Biochemist: The target is an HP0268 domain-containing protein from Helicobacter, possibly just one domain of it: MENKEIKLAKESLKDSKSESISLAKMGEIVDKGGKNGAFFYLSKDNQEKDLKKLESFFKARKRNIMLRELRYNMDTKDYIYELHVL

The starting design is a 94-residue minibinder: PSAFERLAERLSKRTGFEVHPVSENRFILLKAKSDDNELMVLVEKIDDKTVRLDSDKDPGVLDVPARPDGSVSEKSLEKMIRQIEKWRRKFLDQ

Computed backbone of the complex, before any changes:
Amino acid sequence: MENKEIKLAKESLKDSKSESISLAKMGEIVDKGGKNGAFFYLSKDNQEKDLKKLESFFKARKRNIMLRELRYNMDTKDYIYELHVL
Amino acid sequence: PSAFERLAERLSKRTGFEVHPVSENRFILLKAKSDDNELMVLVEKIDDKTVRLDSDKDPGVLDVPARPDGSVSEKSLEKMIRQIEKWRRKFLDQ
Repeated sequence: MENKEIKLAKESLKDSKSESISLAKMGEIVDKGGKNGAFFYLSKDNQEKDLKKLESFFKARKRNIMLRELRYNMDTKDYIYELHVL
Repeated sequence: PSAFERLAERLSKRTGFEVHPVSENRFILLKAKSDDNELMVLVEKIDDKTVRLDSDKDPGVLDVPARPDGSVSEKSLEKMIRQIEKWRRKFLDQ
């Protein structure tokens, strides 16, 4: 569903809530990037099922995706996702 | 173009991968065999001394020495090319 909300990574450590963005809006941003697409920083709090929906959404649009964990330190719980969509 | 942008052009020319800029210190090399069979390599200047290659399909990375401007030695360039071609053979040739 294009209306599915994906949680964005917090802009700063003092933020209590992460912002969200719909898959439809992410698609618009990617389309505006043309062949170079876009990238996003996503919260670790996104459920795996929602990340799978994100992957399916972009695969259906014939886009290439690369999802990475970015770690701030050696603690395995201190990370965000970096998503590249081409 | 910067030295890092020239690195991207050299890698693209030598490997046949397309360059997709991400930011000042990052670009993606993309090669697609078909709509469902593609390989992406993230190339990132991770600090003033190191450029990192990281594929979307392999957990390992390659780090090579780099200068602050993002340039690398010819020896390091050849290592990067060999790694990209190794990933191409492994993941695009199945």

What does the site look like?

Structural biologist: It is mostly β-sheet. The target's strands contribute F39, Y41, I65, M66 and L86, alongside the polar or charged N64, R68, E82 and H84, and its loops add K35, N36 and K62. All the structures and outcomes here are computed, and none has been confirmed by experiment.

Biochemist: What does H20→Y do, in the binder's first strand?

Structural biologist: Computed binding goes down. Neither this mutant nor the starting design can be placed reliably on the target, so contacts offer no explanation. The start remains the parent, the best design so far, against which each mutant is compared.

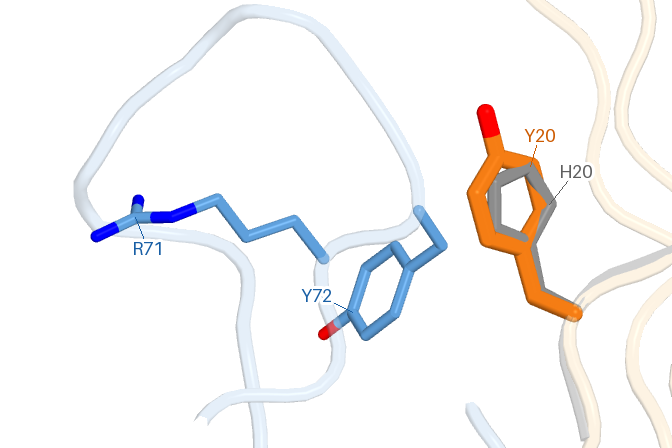
H20→Y is overlaid near target R71 and Y72, with the old side chain gray, the new one orange and target residues blue. Only one of the repeated predictions is pictured each time, with dashes for its possible hydrogen bonds; the text goes by what most predictions agree on, which may be fewer bonds.

Biochemist: And L42→E, in the third strand?

Structural biologist: It is predicted to impair binding. A charge replaces a hydrophobic side chain, but both placements are uncertain, so the cause is too.

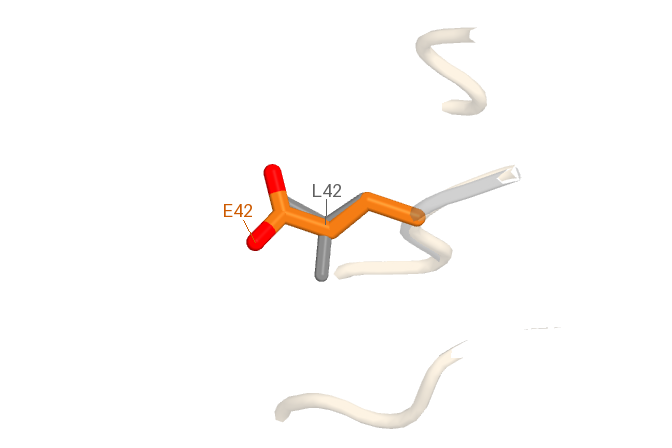
L42→E is overlaid, with no target residue near enough to draw.

Biochemist: What about M40→V, in the same strand?

Structural biologist: That is expected to reduce affinity. Valine is shorter and less flexible than methionine, though again there is no dependable complex to interpret.

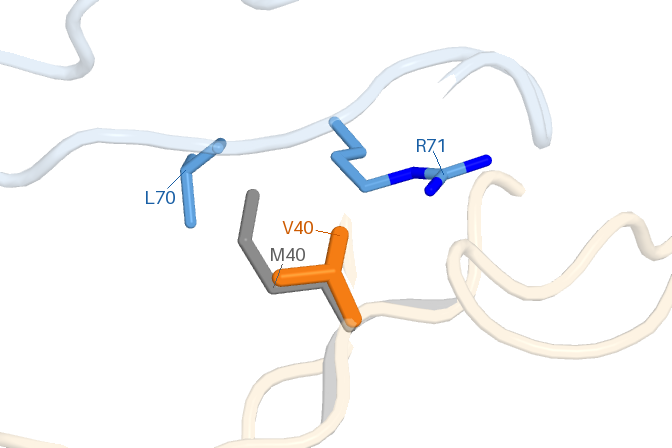
M40→V is overlaid near target L70 and R71.

Biochemist: Suppose the loop substitutions D56→N and G60→R come together?

Structural biologist: Computed binding goes up sharply, and the binder now takes a well-defined position. Its N56 rests against target M66, while its R60 makes no consistent contact. A neutral amide may suit that hydrophobic neighbour better than a carboxylate, but this mutant alone cannot apportion the credit. Both substitutions pass into the new parent.

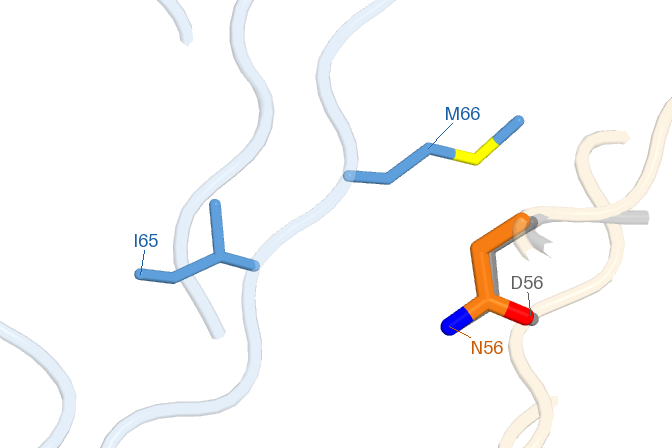
D56→N is shown with target I65 and M66.

Biochemist: How does E44→N fare, in the third strand?

Structural biologist: It is predicted to impair binding severely. The parent's E44 forms a salt bridge with target R68, and the mutant has no reliable placement. Asparagine, shorter and uncharged, presumably cannot replace that pairing.

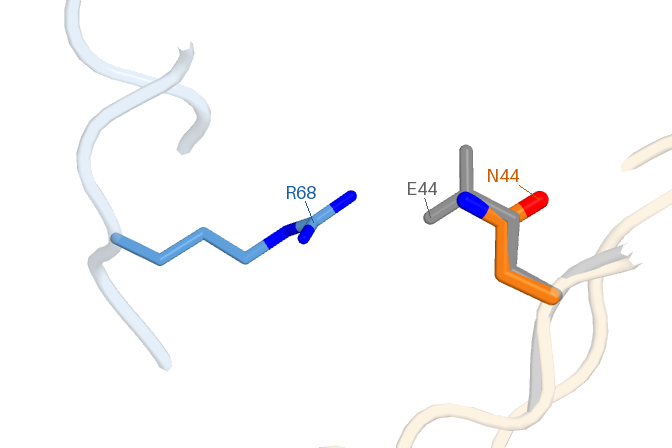
E44→N is overlaid beside target R68.

Biochemist: And I28→V, in the second strand?

Structural biologist: Computed binding drops steeply. Binder I28 lies against target H84 and L86, whereas with valine the docking becomes uncertain. Only one carbon is lost, which suggests that reach matters on this patch.

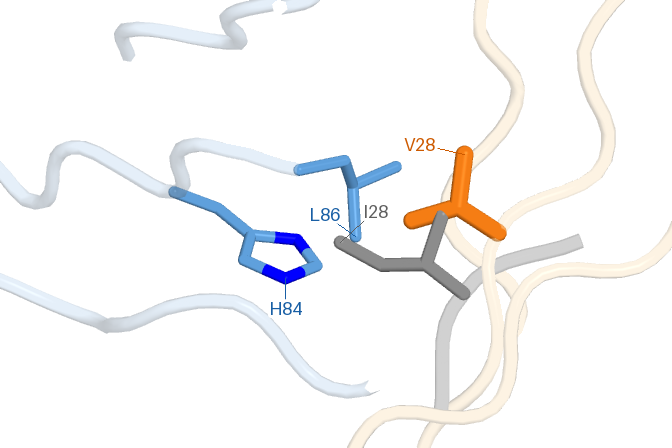
I28→V is shown with target H84 and L86.

Biochemist: What happens with E38→Q plus E44→G, both in the third strand?

Structural biologist: The pair is expected to reduce affinity greatly. In the parent, E38 forms a salt bridge with target K59 and touches target N64, while E44 pairs with target R68. The mutant loses both charges and its defined position. Glycine may also loosen the strand, but the effects cannot be separated.

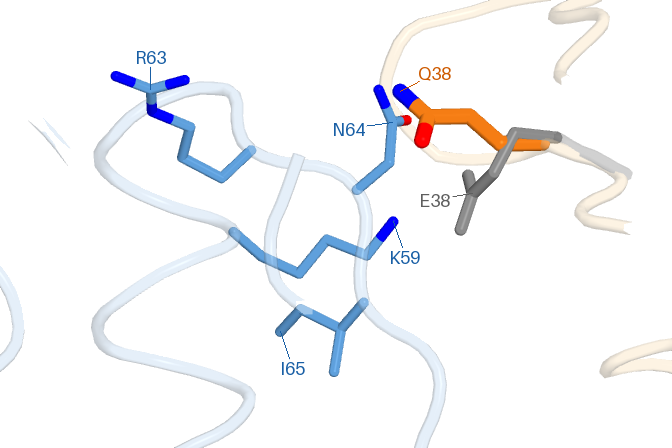
E38→Q is overlaid near target K59, R63, N64 and I65.

Biochemist: And P21→G in the first strand, together with M40→L?

Structural biologist: Computed binding goes far down. Binder P21 only grazes target N36, but M40 nestles among target N64, I65, M66 and L86. The mutant has no settled placement. Branched leucine might fit that surface poorly, or glycine might make the backbone too mobile.

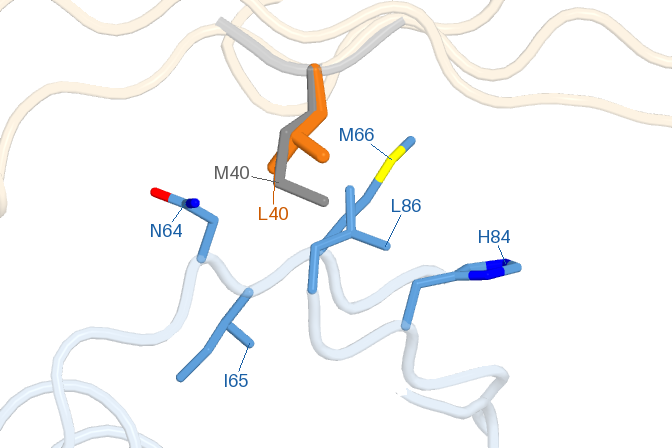
M40→L is overlaid near target N64, I65, M66 and L86.

Biochemist: What does E38→A do?

Structural biologist: It is predicted to improve binding, and this mutant becomes the parent. Alanine keeps the contact with target N64 and gives up the salt bridge to target K59. Perhaps that bridge did not repay the cost of immobilising and partly desolvating a glutamate.

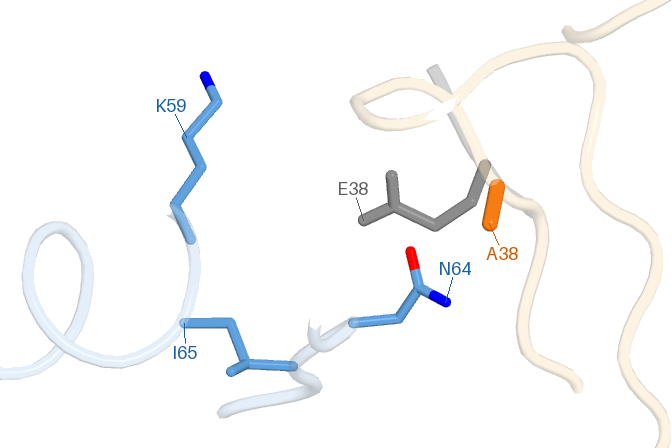
E38→A is shown with target K59, N64 and I65.

Biochemist: And R60→G, restoring the original loop residue?

Structural biologist: Computed binding is essentially unchanged. Neither residue engages the target consistently, which points to D56→N as the source of the earlier joint gain. The parent keeps R60.

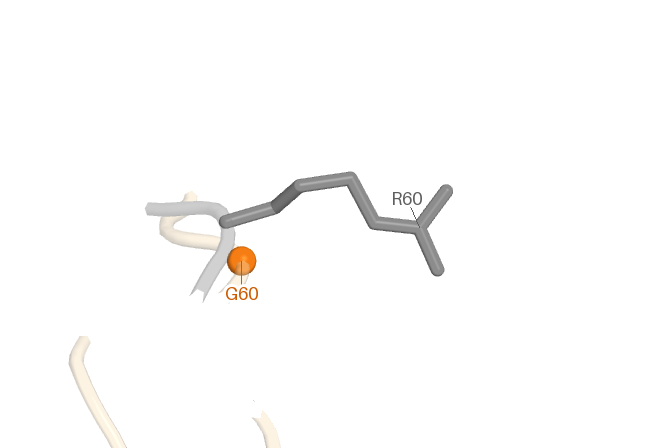
R60→G is shown, with no target residue near enough to draw.

Biochemist: How about M40→R?

Structural biologist: That is expected to reduce affinity drastically. Methionine's fit against target N64, I65, M66 and L86 gives way to an uncertain complex. A charge probably suits this largely nonpolar patch badly, and the valine and leucine mutants hint, less cleanly, that shape matters too.

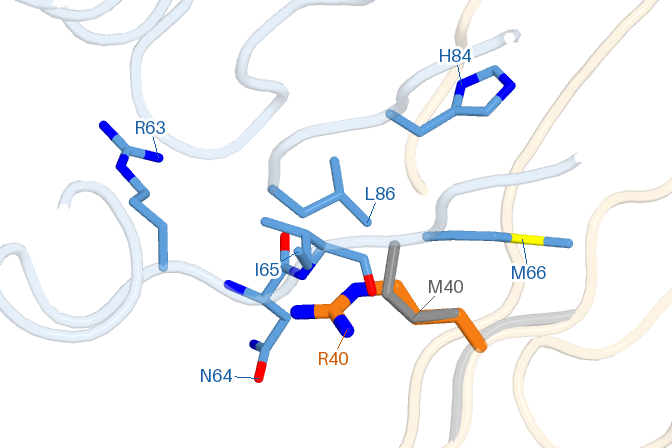
M40→R is overlaid near target N64, I65, M66 and L86.

Biochemist: What about L30→V, in the second strand?

Structural biologist: Computed binding falls sharply. Binder L30 only brushes target N64 and L86, yet the mutant cannot be docked with confidence. Such light contacts do not explain so large a loss.

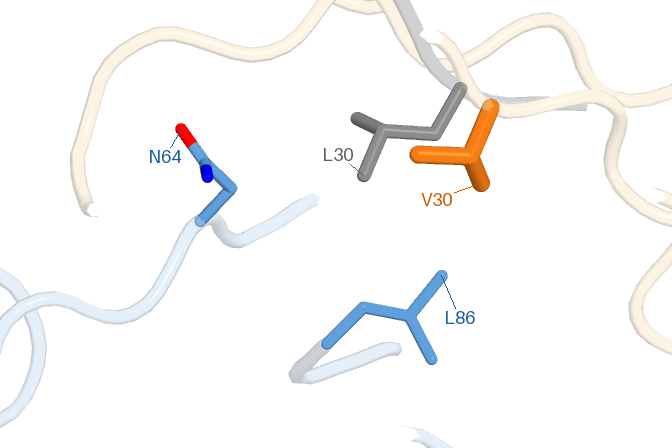
L30→V is shown with target N64 and L86.

Biochemist: And V22→L, in the first strand?

Structural biologist: It is predicted to impair binding strongly. Valine sits against target F39 and H84, while leucine retains only H84. Binder R26 also loses its contact with target F39 and comes close to target R68, another positive charge. The extra bulk may shift the interface into that repulsive arrangement.

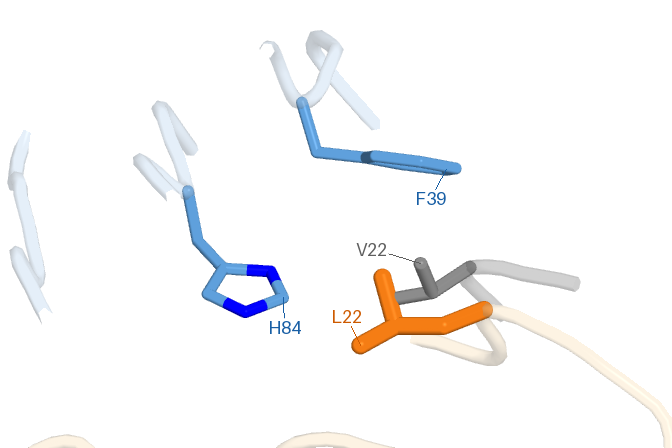
V22→L is shown with target F39 and H84.

Biochemist: Next door, what does S23→D do?

Structural biologist: It is expected to enhance affinity, and it is carried into the parent. Serine has no lasting target contact, and aspartate just grazes target F39. That hardly accounts for the gain, so the effect may be indirect.

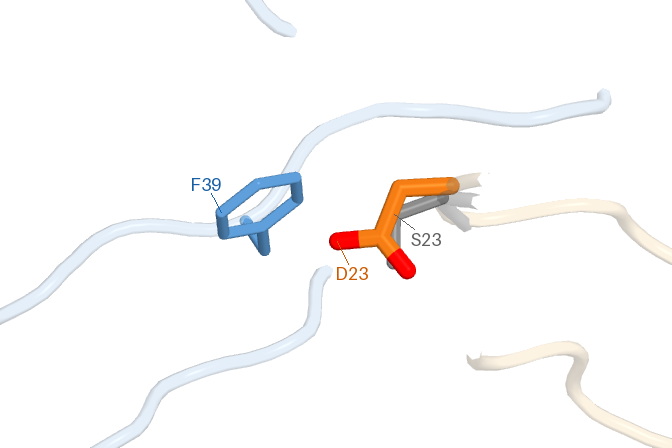
S23→D is shown with target F39.

Biochemist: How does V22→P fare?

Structural biologist: Computed binding goes down by a wide margin. Proline still meets target F39 and H84, but binder R26 again approaches target R68. Proline lacks a backbone NH and tends to distort strands, so it may, like leucine, disturb the geometry that keeps those charges apart.

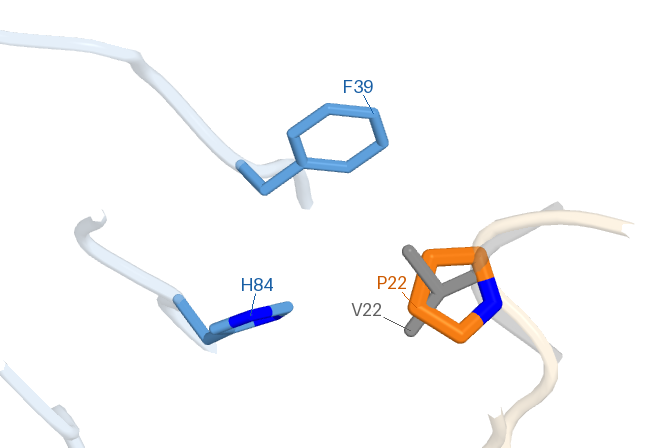
V22→P is shown with target F39 and H84.

Biochemist: And D23→Y?

Structural biologist: It is predicted to impair binding greatly. Tyrosine makes fuller contact with target F39, and binder L30 now presses on target L86, but binder R26 once more ends up near target R68. That repulsion plausibly outweighs the added packing.

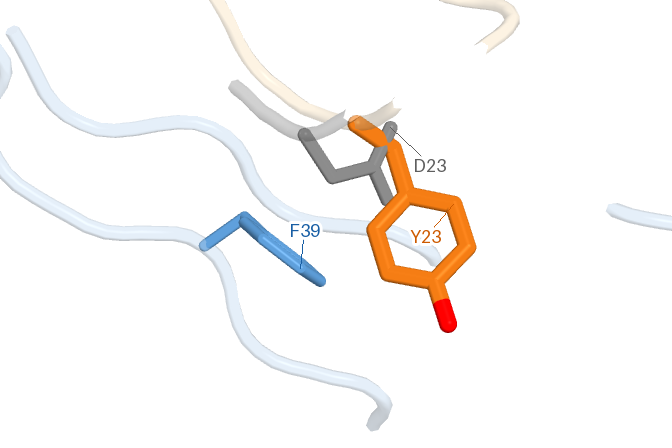
D23→Y is shown with target F39.

Biochemist: Which design ranks highest overall?

Structural biologist: The one carrying S23→D, E38→A, D56→N and G60→R, with a confidently modelled interface and computed binding far above the start: PSAFERLAERLSKRTGFEVHPVDENRFILLKAKSDDNALMVLVEKIDDKTVRLDSNKDPRVLDVPARPDGSVSEKSLEKMIRQIEKWRRKFLDQ

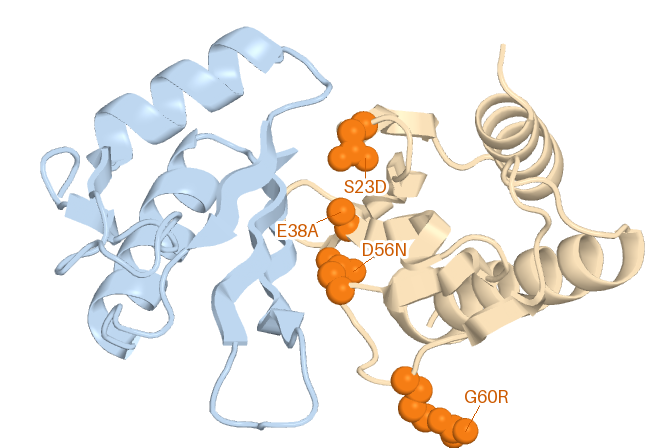
The whole complex shows the target in pale blue and the binder in pale orange, with side chains that differ from the start as orange spheres.

Biochemist: So what does this target want from a binder?

Structural biologist: The predictions favor a closely fitted hydrophobic strand face. On the binder, that means compact V22 against target F39 and H84, the longer I28 against target H84 and L86, and flexible M40 across target N64, I65, M66 and L86. Binder L42 and a neutral N56 cover target M66, a small A38 suits target N64, and leucine is preferred to valine at binder position 30.

Polar contacts surround this core. Binder H20 hydrogen-bonds to target N36 and the backbone of target K35, while binder R26 hydrogen-bonds to target Y41 and forms a salt bridge with target E82. Binder D35 and D54 pair with target K62 and R68, respectively, although no mutant tests binder positions 26, 35 or 54. Acidic residues are also favored at binder positions 23 and 44, even though the E44 salt bridge is not among the final design's main contacts.

The predictions argue against shortening, enlarging or charging the core side chains, against proline at binder position 22, and against substitutions that bring binder R26 close to target R68, even when they add packing.